Side-chain changes in a nanobody against a PRD domain-containing protein

The target was a PRD domain-containing protein from Thermoanaerobacteraceae.

Target sequence: MHAALENAGLSNTLKNTRLVSQLVATIENHIGKHIDRDSIDYLRLVTHLRFAIDRLEKNAPVSNELLASIKKKFKRAYNIAIQVSKVIENTLEKQVPEEEIGYIAIHIQRLINTI

Starting nanobody, numbered sequentially along the chain: QVQLVESGGGSVQAGGSLRLSCAASGVIFKEEINGWFRQAPGKQREFVAAIDWDGRDPYYADSVKGRFTITRDNAKNTMYLQMDSLKPEDTAVYYCNALLLSYGGGIKEYWGQGTQVTVSS

Predicted structure:
Amino acid sequence: MHAALENAGLSNTLKNTRLVSQLVATIENHIGKHIDRDSIDYLRLVTHLRFAIDRLEKNAPVSNELLASIKKKFKRAYNIAIQVSKVIENTLEKQVPEEEIGYIAIHIQRLINTI
Amino acid sequence: QVQLVESGGGSVQAGGSLRLSCAASGVIFKEEINGWFRQAPGKQREFVAAIDWDGRDPYYADSVKGRFTITRDNAKNTMYLQMDSLKPEDTAVYYCNALLLSYGGGIKEYWGQGTQVTVSS
């Protein structure tokens, strides 16, 4: 009897929870403010990050037809999203596509505007 | 259910004006990033304009800057594209787009069915 699948599943759950916490801390450091953990924008960010991690682990494609406008309009947020993506890439050993960086930037911009 | 309905298309002579509307249900435009795209016969769909929840700094394709204006009426949950100084190369089917980022933590792009704009010389 092998419990290796259960142990691997628990290990991945802990790793992804720690990764999301690290990503939130990275964002807080760059915007220079604490993110209210009870806010709807925090819940949206965390939920998005968990699904983004899942997409990356599954090599699922992502499209973003608004990428050019995001990069132009939200320059600061996009630059922060690049830093967040580097943490993801280092942890998962997977490339984060620019389309995904754009979506992360949108969530960061919402936080900048709300704070 | 998300539904986007374009209207206001038609035929106009070069130099004329049209105003397109996109009414939405099932998504709230002011909470999302929204845009207009167009597709001419035999061409790929191309970006025209985008507006965000702020509404203050829309972004435009170079080919339409200074001629087109994107706006939003939040009370009507409706996005507009004012098209002035129209040229024959503006002839296309125009589509509105809504990007929903918080739907179940996934990413959804919604499209209308399109409205035809024809600009004759």

All structures and binding outcomes here were predicted by computer modelling of the interface, and none was measured.

1. Two edits were made together, Ile33 to Val in CDR1 and Pro58 to Leu in CDR2. Ile33 had rested against the target's Leu66, Phe74 and Ile106, while Pro58 had only grazed target Lys73. Bearing these substitutions, the binder was predicted to bind less strongly, and the starting design remained the baseline. The variant could not be placed reliably on the target. Valine, one carbon smaller than isoleucine, may have underfilled the hydrophobic patch, although its effect could not be separated from that of Leu58.

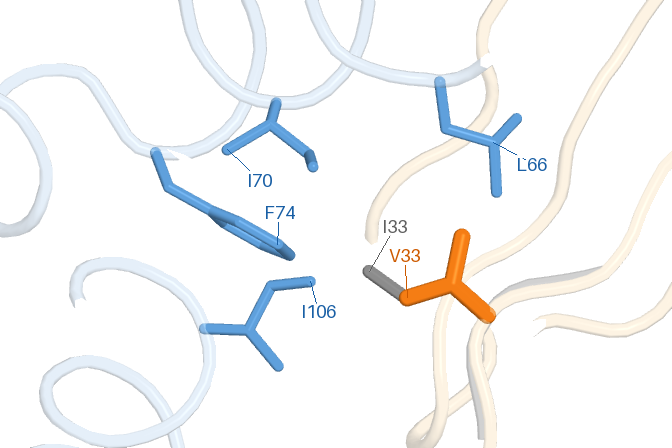
Ile33 to Val, overlaid on the earlier pose, with the old side chain in gray, the new one in orange, and target Leu66, Ile70, Phe74 and Ile106 in blue. Here and below, any dashes link polar atoms that lie close in one sampled model; a bond that most other predictions lack is treated as absent in the text.

2. The edit was Gly105 to Val in CDR3, where the glycine had brushed the target's Thr47, His48, Phe51 and Arg55. The binder with Val105 was expected to bind less avidly than the baseline. Its new contacts were uncertain. Valine branches close to the backbone, and it may have restricted the shape of the loop or crowded the nearby target surface.

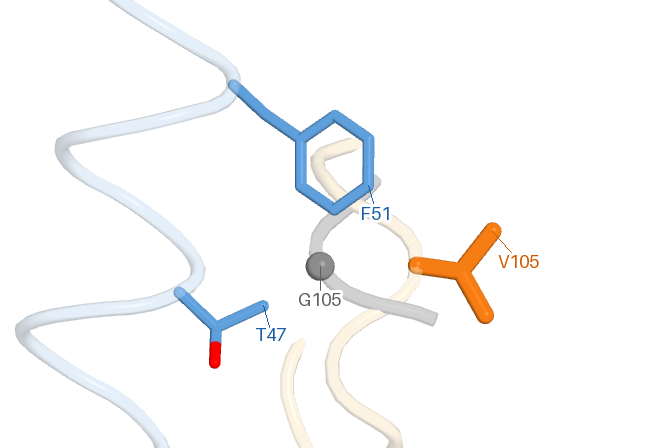
Gly105 to Val beside target Thr47 and Phe51.

3. Trp53 to Glu replaced a CDR2 residue that had lain against the target's Phe74, Ile106, Gln109 and Arg110. Per the model, the edit probably lowered affinity for the target. No dependable structure of the complex emerged. Glutamate might in principle have paired with Arg110, but that prospect apparently did not make up for losing a broad aromatic surface and bringing a charge beside two hydrophobic residues.

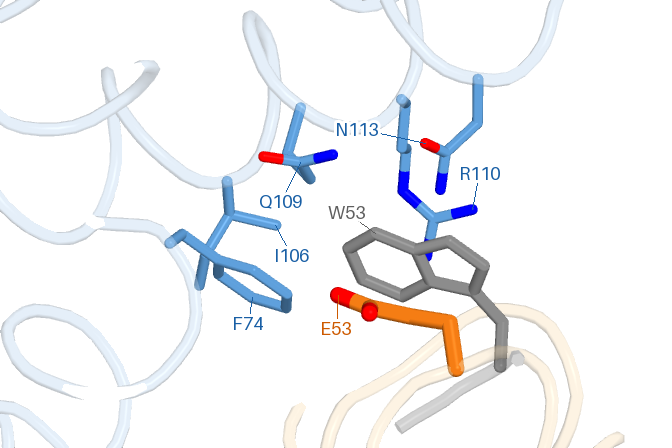
Trp53 to Glu, overlaid on the earlier pose, with target Phe74, Ile106, Gln109 and Arg110.

4. Tyr59 to Lys changed a CDR2 residue that had leaned on the target's Ser69 and Lys72. According to the prediction, this made the binder worse at holding the target. The position of the lysine was unresolved. A likely explanation was that the edit removed a flat packing surface while adding positive charge near target Lys72 and Lys73.

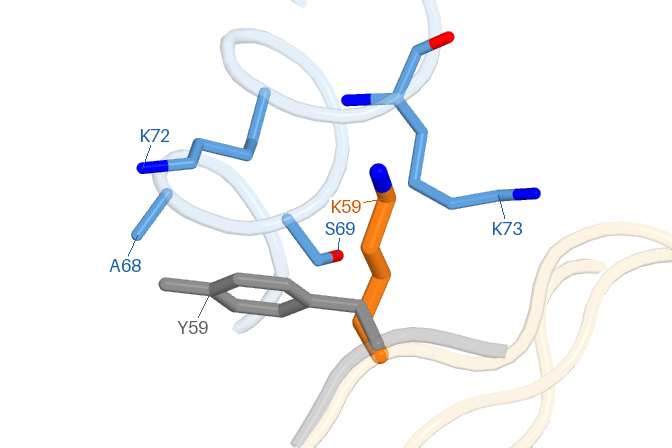
Tyr59 to Lys, overlaid on the earlier pose, with target Ala68, Ser69, Lys72 and Lys73.

5. The edit was Glu109 to Val in CDR3. The glutamate had touched target Glu65 and formed a hydrogen bond to its backbone. Bearing this substitution, the binder was predicted to bind with roughly unchanged strength, and the baseline was kept. The valine's contacts could not be assigned. Losing the hydrogen bond may have been offset by removing a negative charge from beside another glutamate.

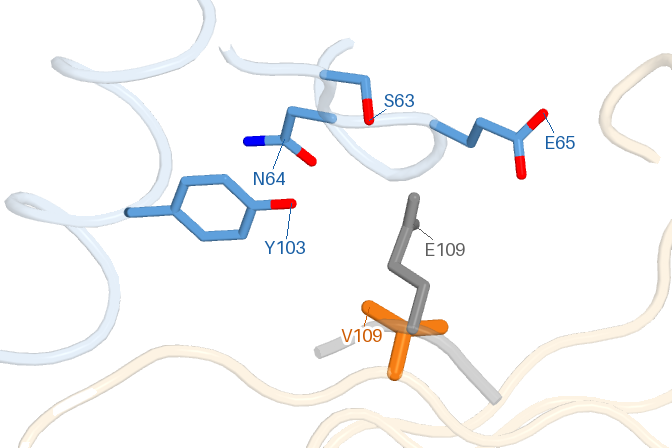
Glu109 to Val with target Ser63, Asn64, Glu65 and Tyr103.

6. Pro58 to Glu altered a residue that had made only glancing contact with target Lys73. The binder with Glu58 was expected to bind less avidly than the baseline. No trustworthy pose showed whether the glutamate reached the lysine. So small an original contact did not explain the result, and the rigid proline may instead have helped to hold CDR2 in shape.

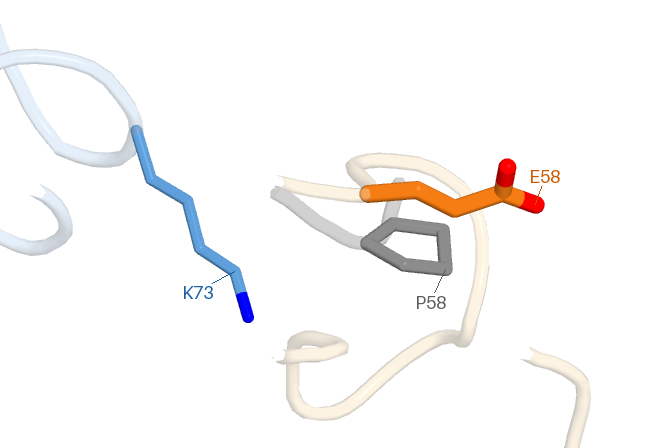
Pro58 to Glu near target Lys73.

7. Trp53 to Ser was combined with Ser102 to Trp. Trp53 had covered the target's Phe74, Ile106, Gln109 and Arg110, whereas Ser102 in CDR3 had made no lasting contact. Per the model, the pair probably reduced affinity. Neither new residue could be located with confidence. The edits were not separated, but the result agreed with trial 3 in suggesting that the large ring at position 53 mattered, and a tryptophan added elsewhere did not compensate.

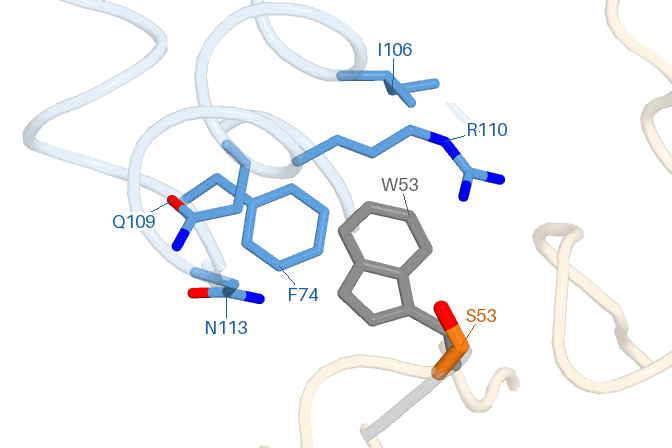
Trp53 to Ser, overlaid on the earlier pose, with target Phe74, Ile106, Gln109 and Arg110.

8. CDR3 received two edits, Ser102 to His and Gly106 to Tyr. Ser102 had lacked a steady partner, and Gly106 had skimmed the target's Phe51 and Arg55. According to the prediction, these edits left the binder worse at holding the target. The bound arrangement was uncertain. Two added rings may have crowded the loop, or the loop may have needed the flexibility of Gly106, but neither edit could be singled out.

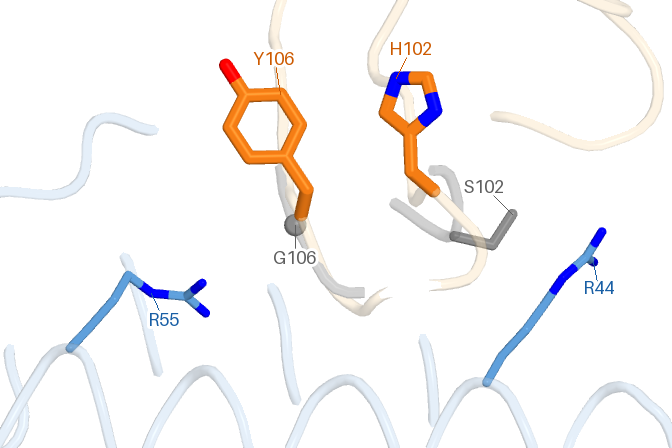
Gly106 to Tyr and Ser102 to His with target Arg44 and Arg55.

9. Pro58 to Glu was paired with Leu101 to Thr. Pro58 had just reached target Lys73, and Leu101 in CDR3 had sat against the target's Tyr103, Ile106 and His107. Bearing both substitutions, the binder was predicted to bind less strongly. No reliable contacts were obtained. The smaller, more polar threonine may have given up hydrophobic packing, but Pro58 to Glu had been unfavorable alone and could have accounted for the decline.

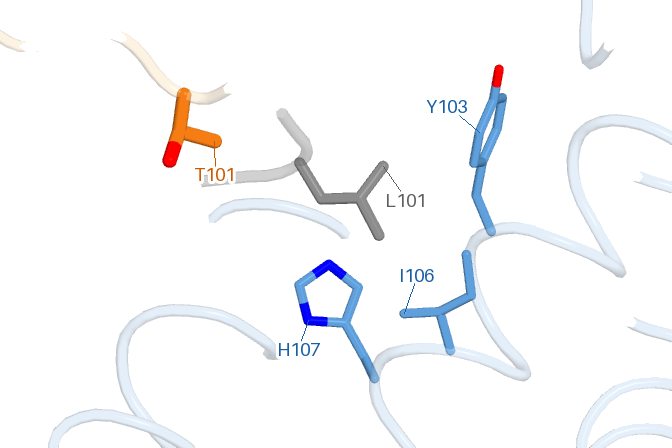
Leu101 to Thr, overlaid on the earlier pose, with target Tyr103, Ile106 and His107.

10. The edit was Glu31 to Trp in CDR1. Glu31 had formed a salt bridge with target Arg44 and, through its backbone, a hydrogen bond with target Arg110. The binder with Trp31 was expected to bind less avidly than the baseline. The model settled on no clear pose. A bulky, neutral ring was plausibly a poorer neighbor for two arginines than a carboxylate had been.

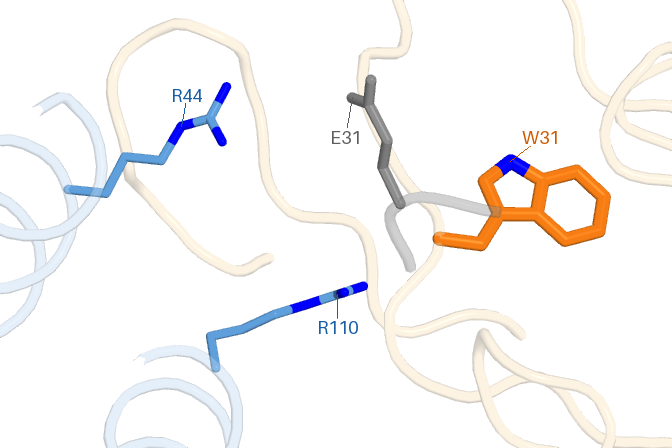
Glu31 to Trp with target Arg44 and Arg110.

11. Ile33 to Met changed the residue that had contacted the target's Leu66, Phe74 and Ile106. Per the model, the edit probably boosted affinity, and the variant became the baseline. Met33 kept Leu66 and Phe74, left Ile106, and reached target Ser69 and Ile70. Elsewhere, the salt bridges from binder Glu31 to target Arg44 and from binder Asp57 to target Lys73 disappeared. The longer, unbranched side chain seemed to fit the hydrophobic patch well enough to outweigh those losses.

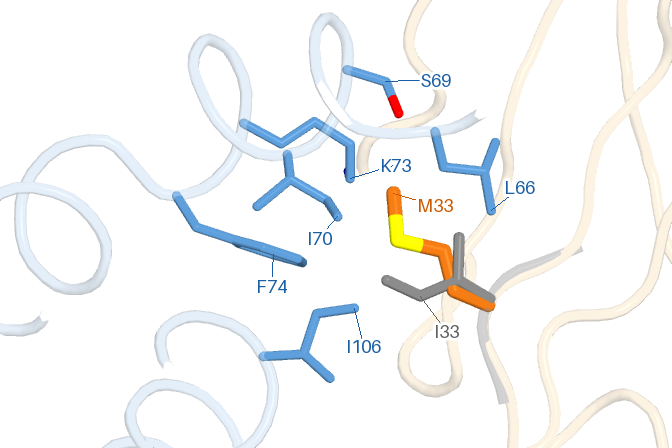
Ile33 to Met among target Leu66, Ser69, Ile70, Phe74 and Ile106.

12. Gly55 to Arg in CDR2 accompanied Gly105 to Glu in CDR3. Gly55 had made no consistent contact, and Gly105 had lightly touched the target's Thr47 and Phe51. According to the prediction, the pair made the binder better at holding the target, and both edits were carried forward. Glu105 lay against Phe51, while Arg55 found no stable partner. Binder Asn97 now met target Leu66, and binder Ile107 gained contact with target Ile106 and a backbone hydrogen bond to target His48. Meanwhile, Met33 lost target Phe74, and Leu101 lost target Tyr103 and His107. CDR3 may have settled more favorably, although neither edit could be credited alone. Unlike the valine of trial 2, glutamate offered reach without branching near the backbone.

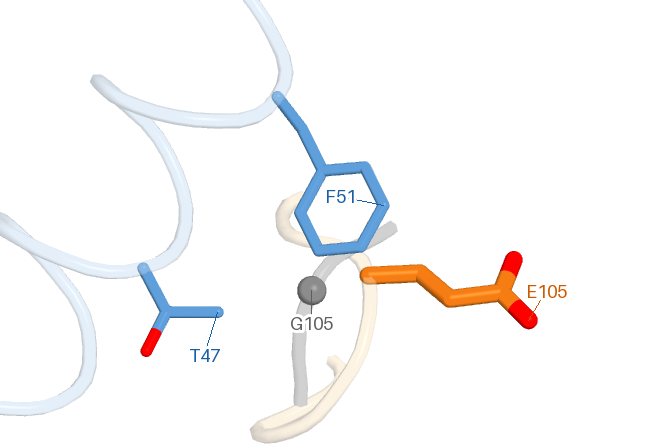
Gly105 to Glu beside target Thr47 and Phe51.

13. The edit was Asp52 to Leu in CDR2. The aspartate had nestled against the target's Lys73 and Phe74, forming a salt bridge with the lysine. Bearing this substitution, the binder was predicted to bind far less strongly, and the edit was dropped. The leucine could not be positioned reliably. Although similarly branched, it was bulkier and uncharged, so it may have crowded the site and deprived Lys73 of a polar partner.

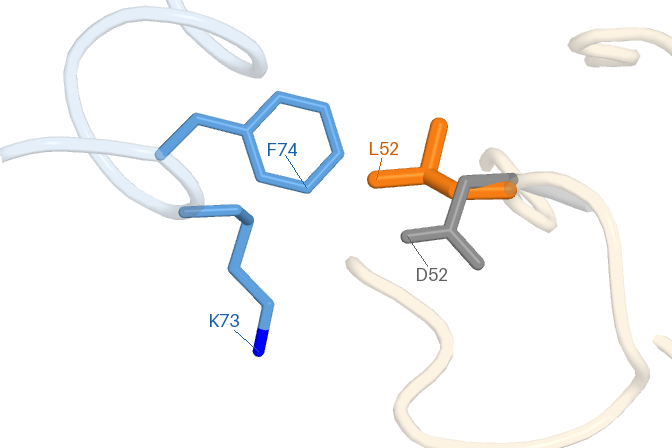
Asp52 to Leu with target Lys73 and Phe74.

14. Ile107 to Leu exchanged one isomer for another in CDR3. Ile107 had touched the target's His48, Tyr103, Ile106 and His107, with a backbone hydrogen bond to His48. The binder with Leu107 was expected to bind more avidly than the baseline and took its place. Leucine kept the hydrogen bond but confined its packing to Tyr103 and Ile106. Binder Leu101 now reached target Arg44, and the backbone of binder Glu109 formed a hydrogen bond with target Tyr103. Moving the branch point outward may have let neighboring parts of the loop approach the target.

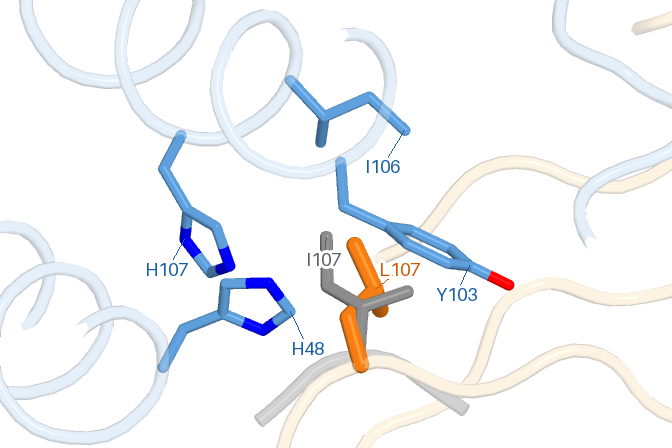
Ile107 to Leu with target His48, Tyr103, Ile106 and His107.

15. Met33 to Ile restored the original residue where methionine had been touching the target's Leu66, Ser69 and Ile70. Per the model, the edit probably lowered affinity by a large margin, so Met33 stayed. The variant gave no convincing pose. Together with trial 11, this suggested that the site favored methionine's reach and flexibility over a shorter, branched chain, even after the other loops had changed.

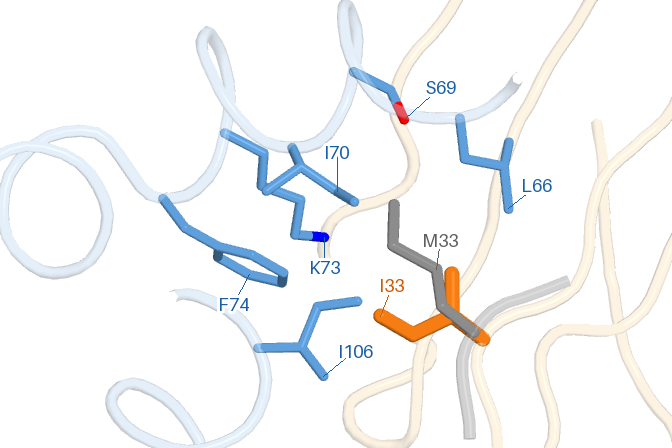
Met33 to Ile among target Leu66, Ser69, Ile70, Phe74 and Ile106.

16. Phe29 to Ser in CDR1 was combined with Tyr103 to Thr in the binder's CDR3. Neither aromatic residue had maintained contact with the target. According to the prediction, the edits made the binder better at holding the target, and both were kept. The backbone of Ser29 formed a hydrogen bond with target Arg44, Thr103 had no regular partner, and binder Glu109 lost a hydrogen bond to the backbone of target Asn64. A smaller residue may have let CDR1 approach Arg44, but the share of each edit remained unknown.

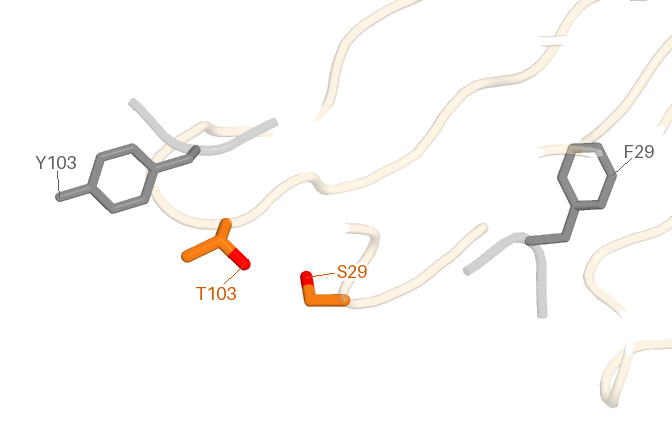
Phe29 to Ser and Tyr103 to Thr, with the earlier binder overlaid on the new pose and no target residue near enough to be drawn.

The best design overall came from trial 16: QVQLVESGGGSVQAGGSLRLSCAASGVISKEEMNGWFRQAPGKQREFVAAIDWDRRDPYYADSVKGRFTITRDNAKNTMYLQMDSLKPEDTAVYYCNALLLSTGEGLKEYWGQGTQVTVSS

It carried Phe29 to Ser, Ile33 to Met, Gly55 to Arg, Tyr103 to Thr, Gly105 to Glu and Ile107 to Leu. Its predicted binding was far better than that of the starting design, and its interface was modelled with confidence.

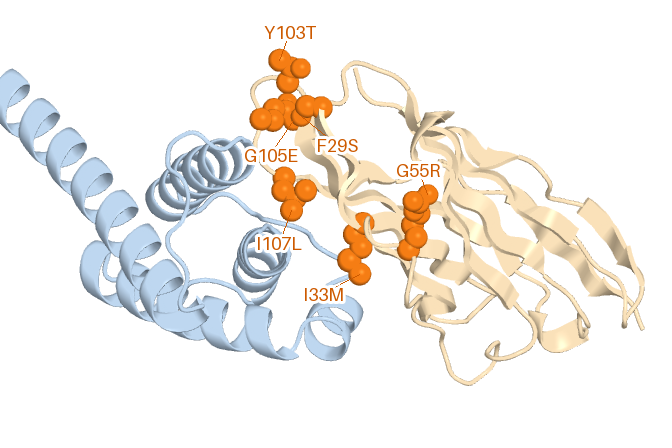
The whole final complex, with the target in pale blue, the binder in pale orange, and side chains that differ from the start as orange spheres.

The predictions favored a binder that covered the target's hydrophobic Leu66, Ile70, Phe74, Tyr103 and Ile106 with side chains of well-matched shape. This meant a flexible methionine at binder position 33, a broad tryptophan at 53 and a leucine at 107. Binder Phe37, Phe47 and Leu99 also surrounded target Leu66, though they were never varied. Beside target Lys72 and Lys73, the predictions favored an aromatic Tyr59 and a small, acidic Asp52, although the latter's salt bridge was absent from the final model. Binder Glu32 paired with target Arg110, and the backbone at binder positions 29, 57, 107 and 109 supplied hydrogen bonds.

The predictions weighed most heavily against leucine at binder position 52 and a return to isoleucine at 33. They also disfavored replacing Trp53 with a smaller polar residue, and placing tryptophan at 31, glutamate at 58, lysine at 59 or valine at 105. Ser29 with Thr103, and Arg55 with Glu105, were favored as pairs and were never tested apart.